Editing a minibinder against a bacterial tetratricopeptide repeat protein

The starting design is a helical minibinder of 76 residues, set against a bacterial tetratricopeptide repeat protein. Every structure and outcome here is a computational prediction; none comes from an assay.

Target sequence: MERQDLVLLMEAGYVYMGMGRFDEAREVFEGISVLSPASEIPLVALGTVFFATKQFERAVAFYKKALALKGDSSFARAYLGEALLFKGKKSEGIKELEKASLLDPSGTAGEFARSLMEAVKNGFVPPTKESHA

Starting binder: MSEERKADLDSGENLWFYLSIYPGHSAMDAIASFAEDHGPEEALEVVRDTLDELPDDATLDEIAEAIVEALEEAQR

Computed backbone of the complex, before any changes:
């Protein structure tokens, strides 16, 4: 098992995500998480699969698992914040987005977190699961 | 441990995150469209070849733009 092989598999998973082939993306990221159990990266990616399929509780669970491996991951914090907002947990979501902004003051995860917090301040209300109405 | 995948897997995270938050005619949409026609492996080959041709200090915007151009060229 080569370092490059796992990187190539991650990239394939990201492409499957872009194609909307979420089952294939999930299978790839699950395999990588077994082969590289110390890495938070495939766990973050799994969270994004569940977020894309509107399974926000599962997404939150995977982002938290990633943070258990790397508590200062700005990407995991930003994604967790987003998923909490979509789950209807506004206060908790904002707290995580603030952490991501502090962890990544000039990078893309921090910029995403700040933009999302601004949208919420301006009245953005994420659509919730269909079980809410 | 020599199997420290964490650092290696991090190397692409910034780019692929950037590609995930720019919808529309973004580079990710172009990659996905090419992959529908040619498969994800051929799409990634174009992406990797593009990255190899760019200077080390290319910005994410410049990288995304170059990827779109390379995919459009490959589809002609």
């Amino acid at each position: 098992m080569e370092r490059q092989d796992l990187v190539l598999l991650m990239e394939a998973g990201y492409v499957y995500m872009g194609m909307g082939r979420f089952d294939e993306a999930r299978e790839v990221f699950e395999g990588i998480s077994v082969l590289s159990p110390a890495s938070e990266i495939p766990l973050v990616a799994l969270g994004t699969v569940f977020f894309a399929t509107k399974q926000f509780e599962r997404a939150v669970a995977f982002y938290k698992k990633a943070l258990a491996l790397k508590g200062d991951s700005s990407f995991a914090r930003a994604y967790l914040g987003e998923a909490l907002l979509f789950k209807g947990k506004k206060s908790e979501g904002i707290k995580e987005l603030e952490k991501a902004s502090l962890l990544d003051p000039s990078g893309t995860a921090g910029e995403f977190a700040r933009s999302l917090m601004e949208a919420v301040k301006n009245g953005f209300v994420p659509p919730t699961k269909e079980s809410h109405a | 441990m020599s199997e420290e995948r964490k650092a290696d897997l991090d190397s692409g995270e910034n780019l692929w995150f950037y590609l995930s938050i720019y919808p529309g005619h973004s580079a990710m949409d172009a990659i996905a469209s090419f992959a529908e026609d040619h498969g994800p492996e051929e799409a990634l080959e174009v992406v990797r070849d593009t990255l190899d041709e760019l200077p080390d200090d290319a910005t994410l915007d410049e990288i995304a733009e170059a990827i779109v151009e390379a995919l459009e060229e490959a589809q002609r």

The binder's first helix runs across the target from L6 and V7, past I41, to F75 and F112. Its second and third helices cover the target's stretch from L8 to M19. Each candidate edits the parent, meaning the best binder so far.

The binder's L9 touches the target's L6, V7 and I41, while its R48 rests on target L8 and forms a salt bridge with E11. Should we expect L9M+R48K to change binding? Yes, much for the worse, by prediction. M9 meets target M10 and I41 but misses L6 and V7, and K48 keeps the bridge but leaves L8. Lost nonpolar contact may be the cost, though either edit could be responsible.

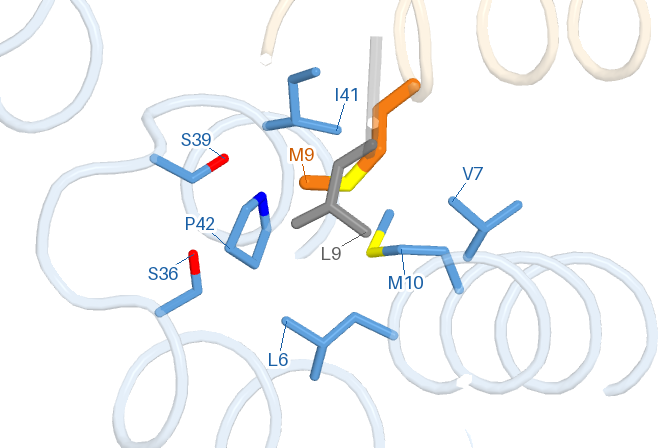
L9M near target L6, V7, M10 and I41, with the old side chain gray, the new one orange and target residues blue. Here and below, any dashes link polar atoms that lie close in one sampled model; the description keeps to bonds found in a majority of the models.

Binder R5 has no steady partner, while F17 lies against the target's F75, Y79, T108, A109 and F112. Will R5S+F17L let the binder engage more strongly? No, far less strongly in the model. S5 finds no partner either, L17 loses target A109, and the binder shifts, pulling its L9 off target V7 and I41. Leucine may fill this aromatic patch less well than a ring.

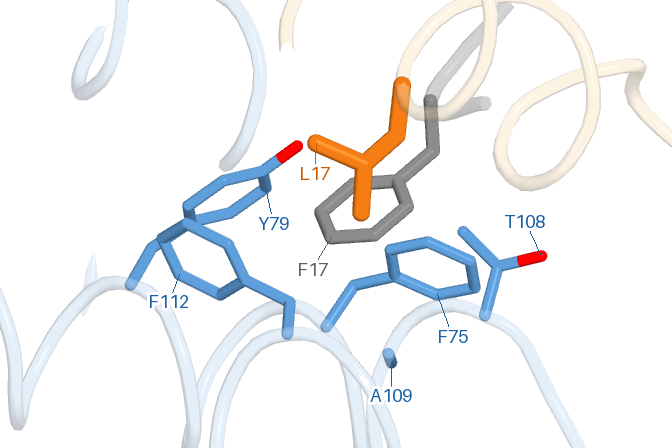
F17L among target F75, Y79, T108, A109 and F112.

Binder I21 touches target F112, and binder L60 only grazes target T108. How does I21L+L60V look for binding? Poor: predicted binding deteriorates sharply. No reliable placement emerges for the binder. Both edits keep nonpolar character, so shape may matter, at the interface or within the binder's fold.

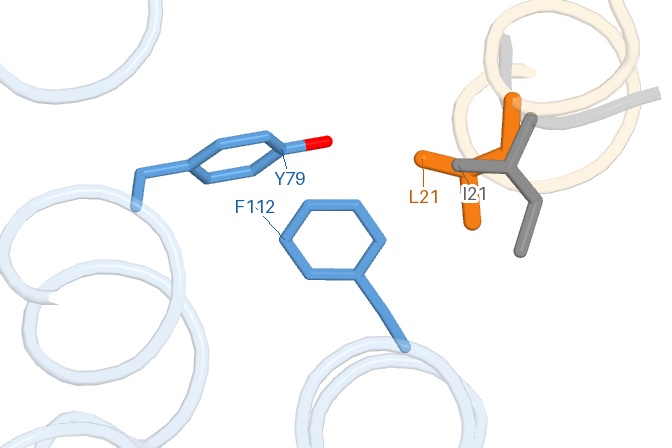
I21L beside target Y79 and F112.

Does R5L, replacing that partnerless arginine on its own, make a weaker binder? Not weaker; it is predicted to be stronger, and becomes the parent. L5 settles against target R3 and L6, and the binder's M1, E4 and D8 gain contacts nearby. Leucine probably suits the nonpolar L6 and the hydrocarbon stem of R3, without bringing a second positive charge.

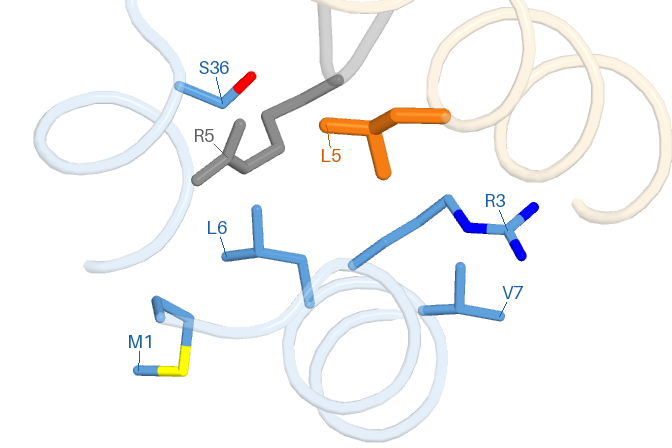
R5L near target R3, L6 and V7.

Binder E4 now leans on target R3. Does E4K render the binder less effective? No, it is computed to be about equally effective, so the parent stays. K4 puts a like charge near R3, and binder D8 loses contact with target V7. The tolerance suggests that this position contributes little.

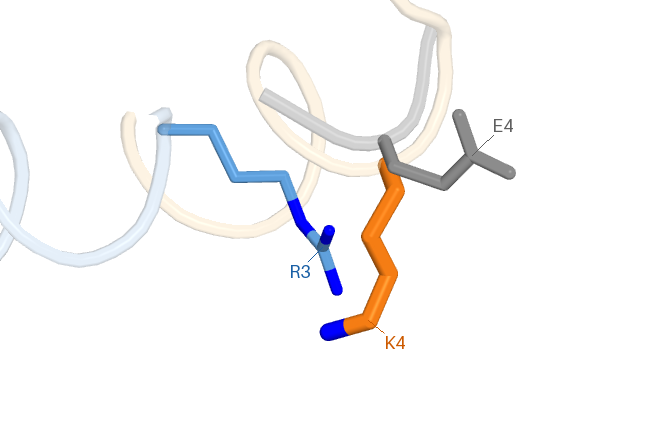
E4K beside target R3.

Binder W16 lies on target Y14 and V15, and F17 still occupies its aromatic patch. Does W16H+F17L show enhanced affinity over the parent? No, predicted affinity is greatly diminished. The model cannot settle on a bound arrangement. Shrinking two neighboring aromatic side chains probably removes too much buried surface, though their shares cannot be separated.

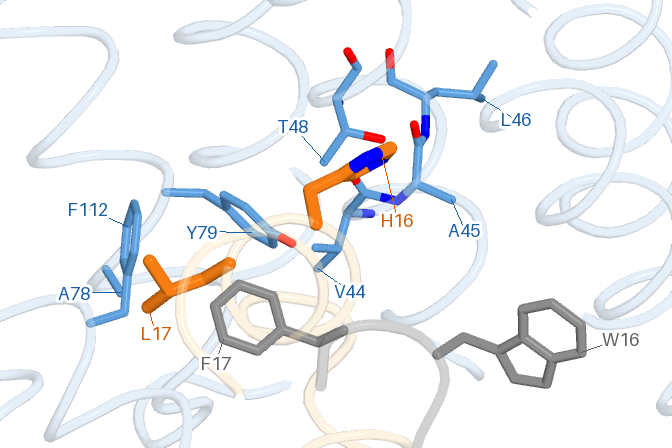
W16H+F17L laid onto the parent's pose, with target V44, Y79 and F112 among the residues drawn.

Binder Y18 touches just one target residue, T108. Should we expect Y18L to leave binding intact? No, the prediction is far worse. The binder has no dependable position on the target. One contact hardly explains so large a loss; the ring may also support the binder's own structure.

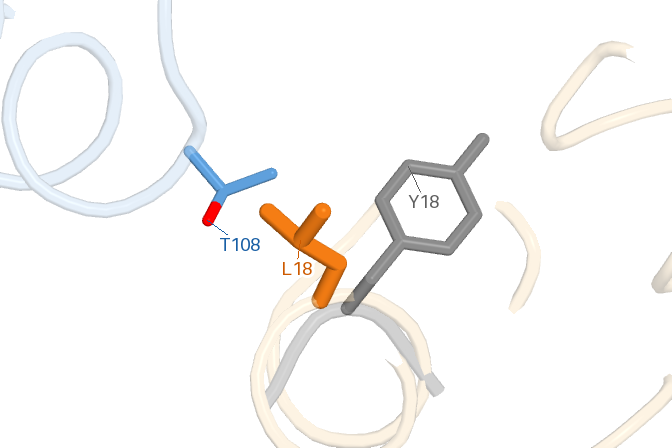
Y18L laid onto the parent's pose, beside target T108.

Binder D8 forms a salt bridge with target R3 and touches V7, while binder D10 sits near the like-charged target E40. Will D8W+D10Y let the binder engage more strongly? No, modelled binding is much weaker. Y10 reaches target V7 and E11, but W8 finds no lasting partner. Losing the bridge may outweigh whatever the tyrosine adds.

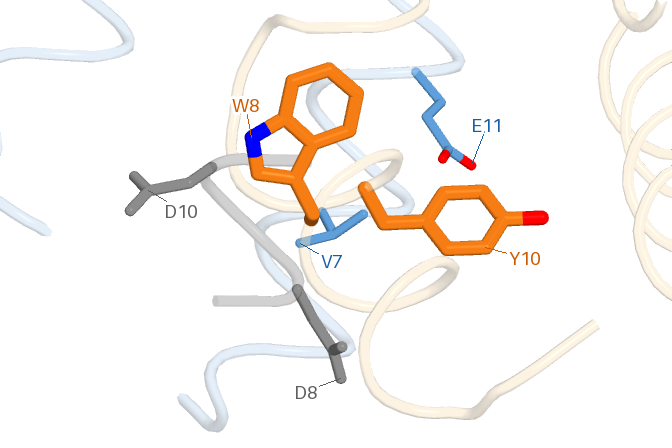
D8W+D10Y near target V7 and E11, with the old binder laid onto the new pose.

Binder E13 contacts target I41 and F75, close to the acidic E40, and binder A32 sits against target G18 and M19. How does E13A+A32M look? Poor, with a steep fall in predicted binding. No convincing complex forms in the model. Alanine may leave a gap at position 13, or methionine may crowd the close approach to target G18.

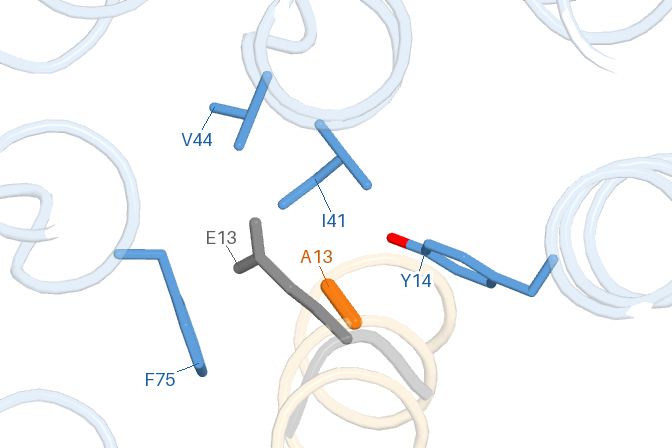
E13A near target Y14, I41, V44 and F75.

Binder L44 covers target E11, A12 and V15. Does L44K make a weaker binder? Yes, far weaker by prediction. The binding geometry becomes uncertain. Although lysine could in principle pair with E11, it probably pays heavily for burying a charge against A12 and V15.

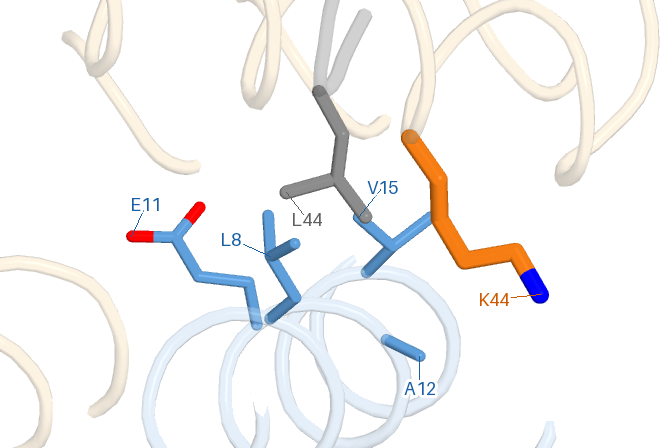
L44K facing target L8, E11, A12 and V15.

Binder F17 rests on target F75, Y79, T108, A109 and F112. Does F17L alone render the binder less effective? Yes, much less effective in the computation. No trustworthy pose remains. This edit could thus account for both earlier losses that included it, without clearing its companions. The patch seems to need a broad, flat ring.

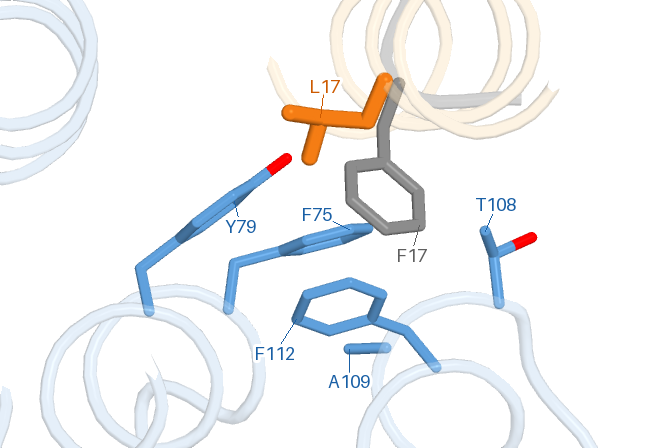
F17L with target F75, Y79, T108, A109 and F112.

Binder L5 touches target R3 and L6. Does L5F show enhanced affinity over the parent? No, predicted affinity is diminished. F5 keeps both partners and binder K6 gains a salt bridge with target E40, but binder D8 comes off target V7. The contacts give no clear explanation; the bulkier ring may seat this end of the helix less well.

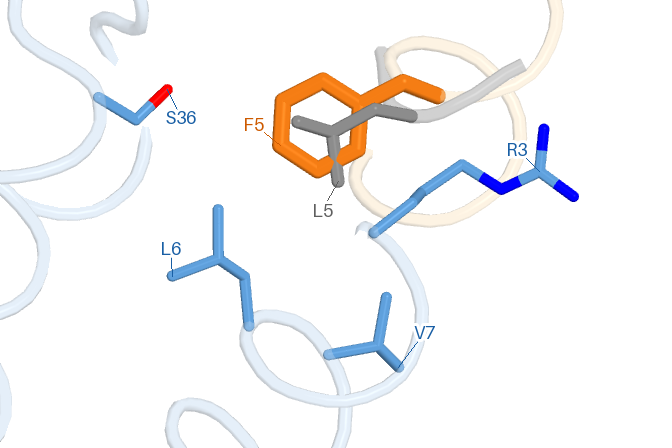
L5F near target R3, L6, V7 and S36.

Should we expect F17E, which puts an acid where the ring meets target F75, Y79 and F112, to change binding? Yes, the prediction changes greatly for the worse. The binder no longer docks with any certainty. A carboxylate is costly to strip of water, and these aromatic residues likely offer little in return.

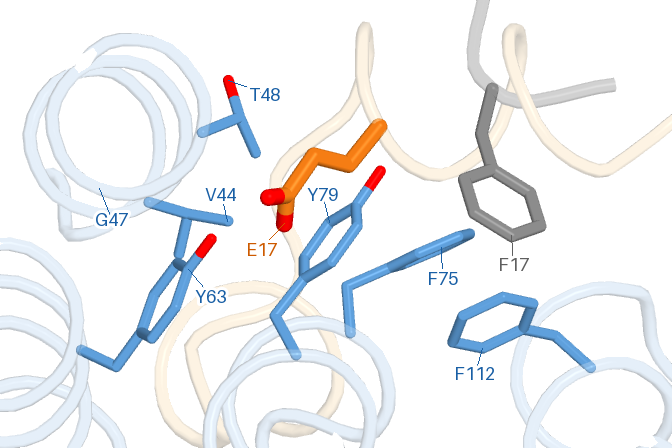
F17E laid onto the parent's pose, near target F75, Y79 and F112.

Binder E13 lies on target I41 and F75 near E40, and binder L44 on target E11, A12 and V15. Will E13Q+L44I let the binder engage more strongly? Yes, more strongly by prediction, and this candidate becomes the parent. Q13 keeps both contacts without the like charge, while I44 adds target L8, which binder R48 gives up. Relief of repulsion, a better nonpolar fit or both could explain the gain.

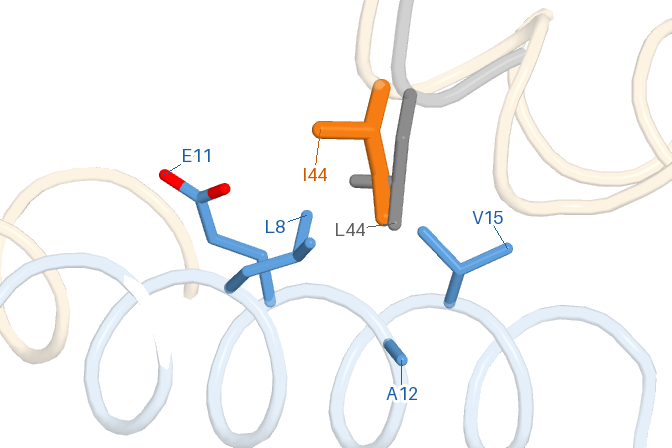
L44I facing target L8, E11, A12 and V15.

Binder D8 pairs with target R3 and touches V7, and binder A35 touches target M19. How does D8P+A35P look? Poor; computed binding drops a long way. P8 still meets R3 and V7 but cannot form the salt bridge, and P35 loses M19. Proline also lacks the backbone hydrogen that helices rely on, so either edit may distort its helix.

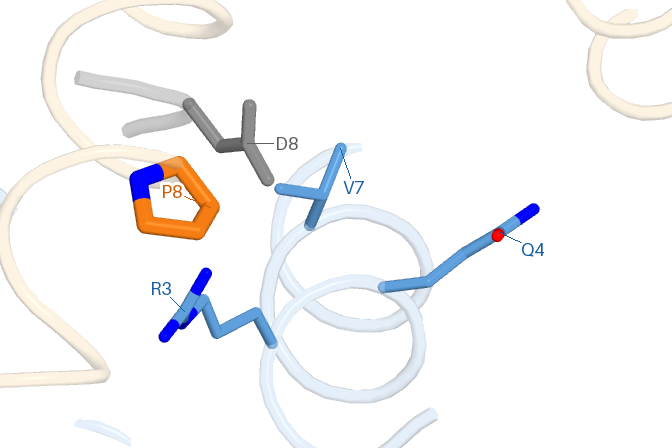
D8P near target R3, Q4 and V7.

Binder W16 contacts target E11, Y14 and V15, and binder F17 contacts target F75, Y79, T108 and F112. Does W16F+F17E make a weaker binder? Yes, a far weaker one is predicted. The model finds no credible pose. F17E was already very damaging alone, so this says little about phenylalanine at position 16.

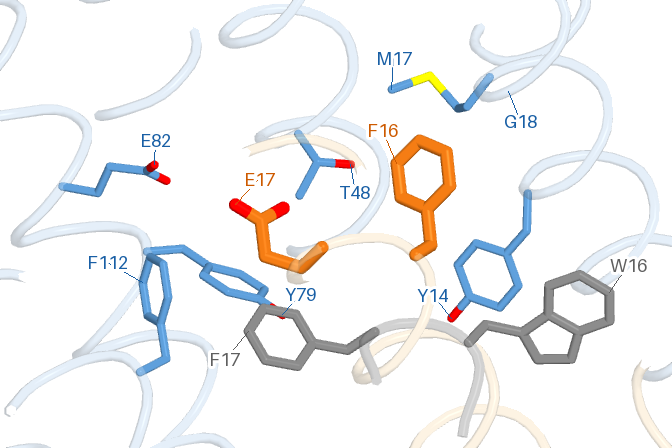
W16F+F17E with target Y14, Y79, E82 and F112 among the residues drawn.

The best design overall carries R5L+E13Q+L44I. It is predicted to bind far better than the start, and its interface is modelled with confidence.

Final binder: MSEELKADLDSGQNLWFYLSIYPGHSAMDAIASFAEDHGPEEAIEVVRDTLDELPDDATLDEIAEAIVEALEEAQR

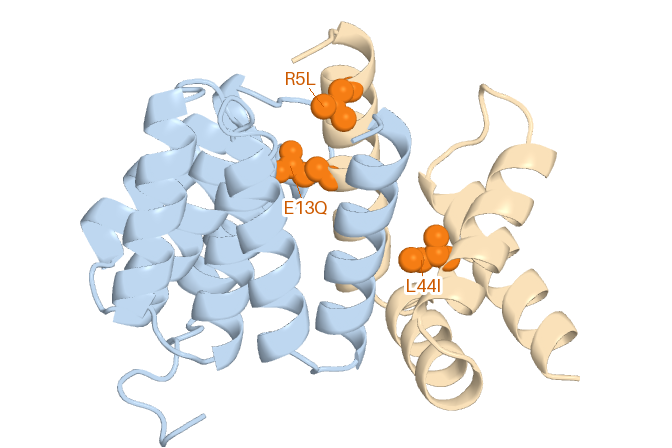
The whole final complex, with the target pale blue, the binder pale orange and the side chains that differ from the start as orange spheres.

The predictions favor a binder that keeps phenylalanine at position 17 against the target's F75, Y79 and F112, and tyrosine at 18 beside target T108. They favor leucine over arginine or phenylalanine at position 5, facing target R3 and L6. Neutral glutamine at 13, near target E40, and isoleucine at 44, over target L8, A12 and V15, are favored as a pair.

On weaker evidence, since these were changed only alongside other edits, the predictions support keeping the binder's W16 on target Y14 and V15, its D8 salt bridge with target R3, and its small A32 and A35 against target M19. Binder position 4 tolerates either charge. The things to avoid are charged side chains at 17 or 44, leucine in place of the rings at 17 or 18, and probably proline within the contacting helices.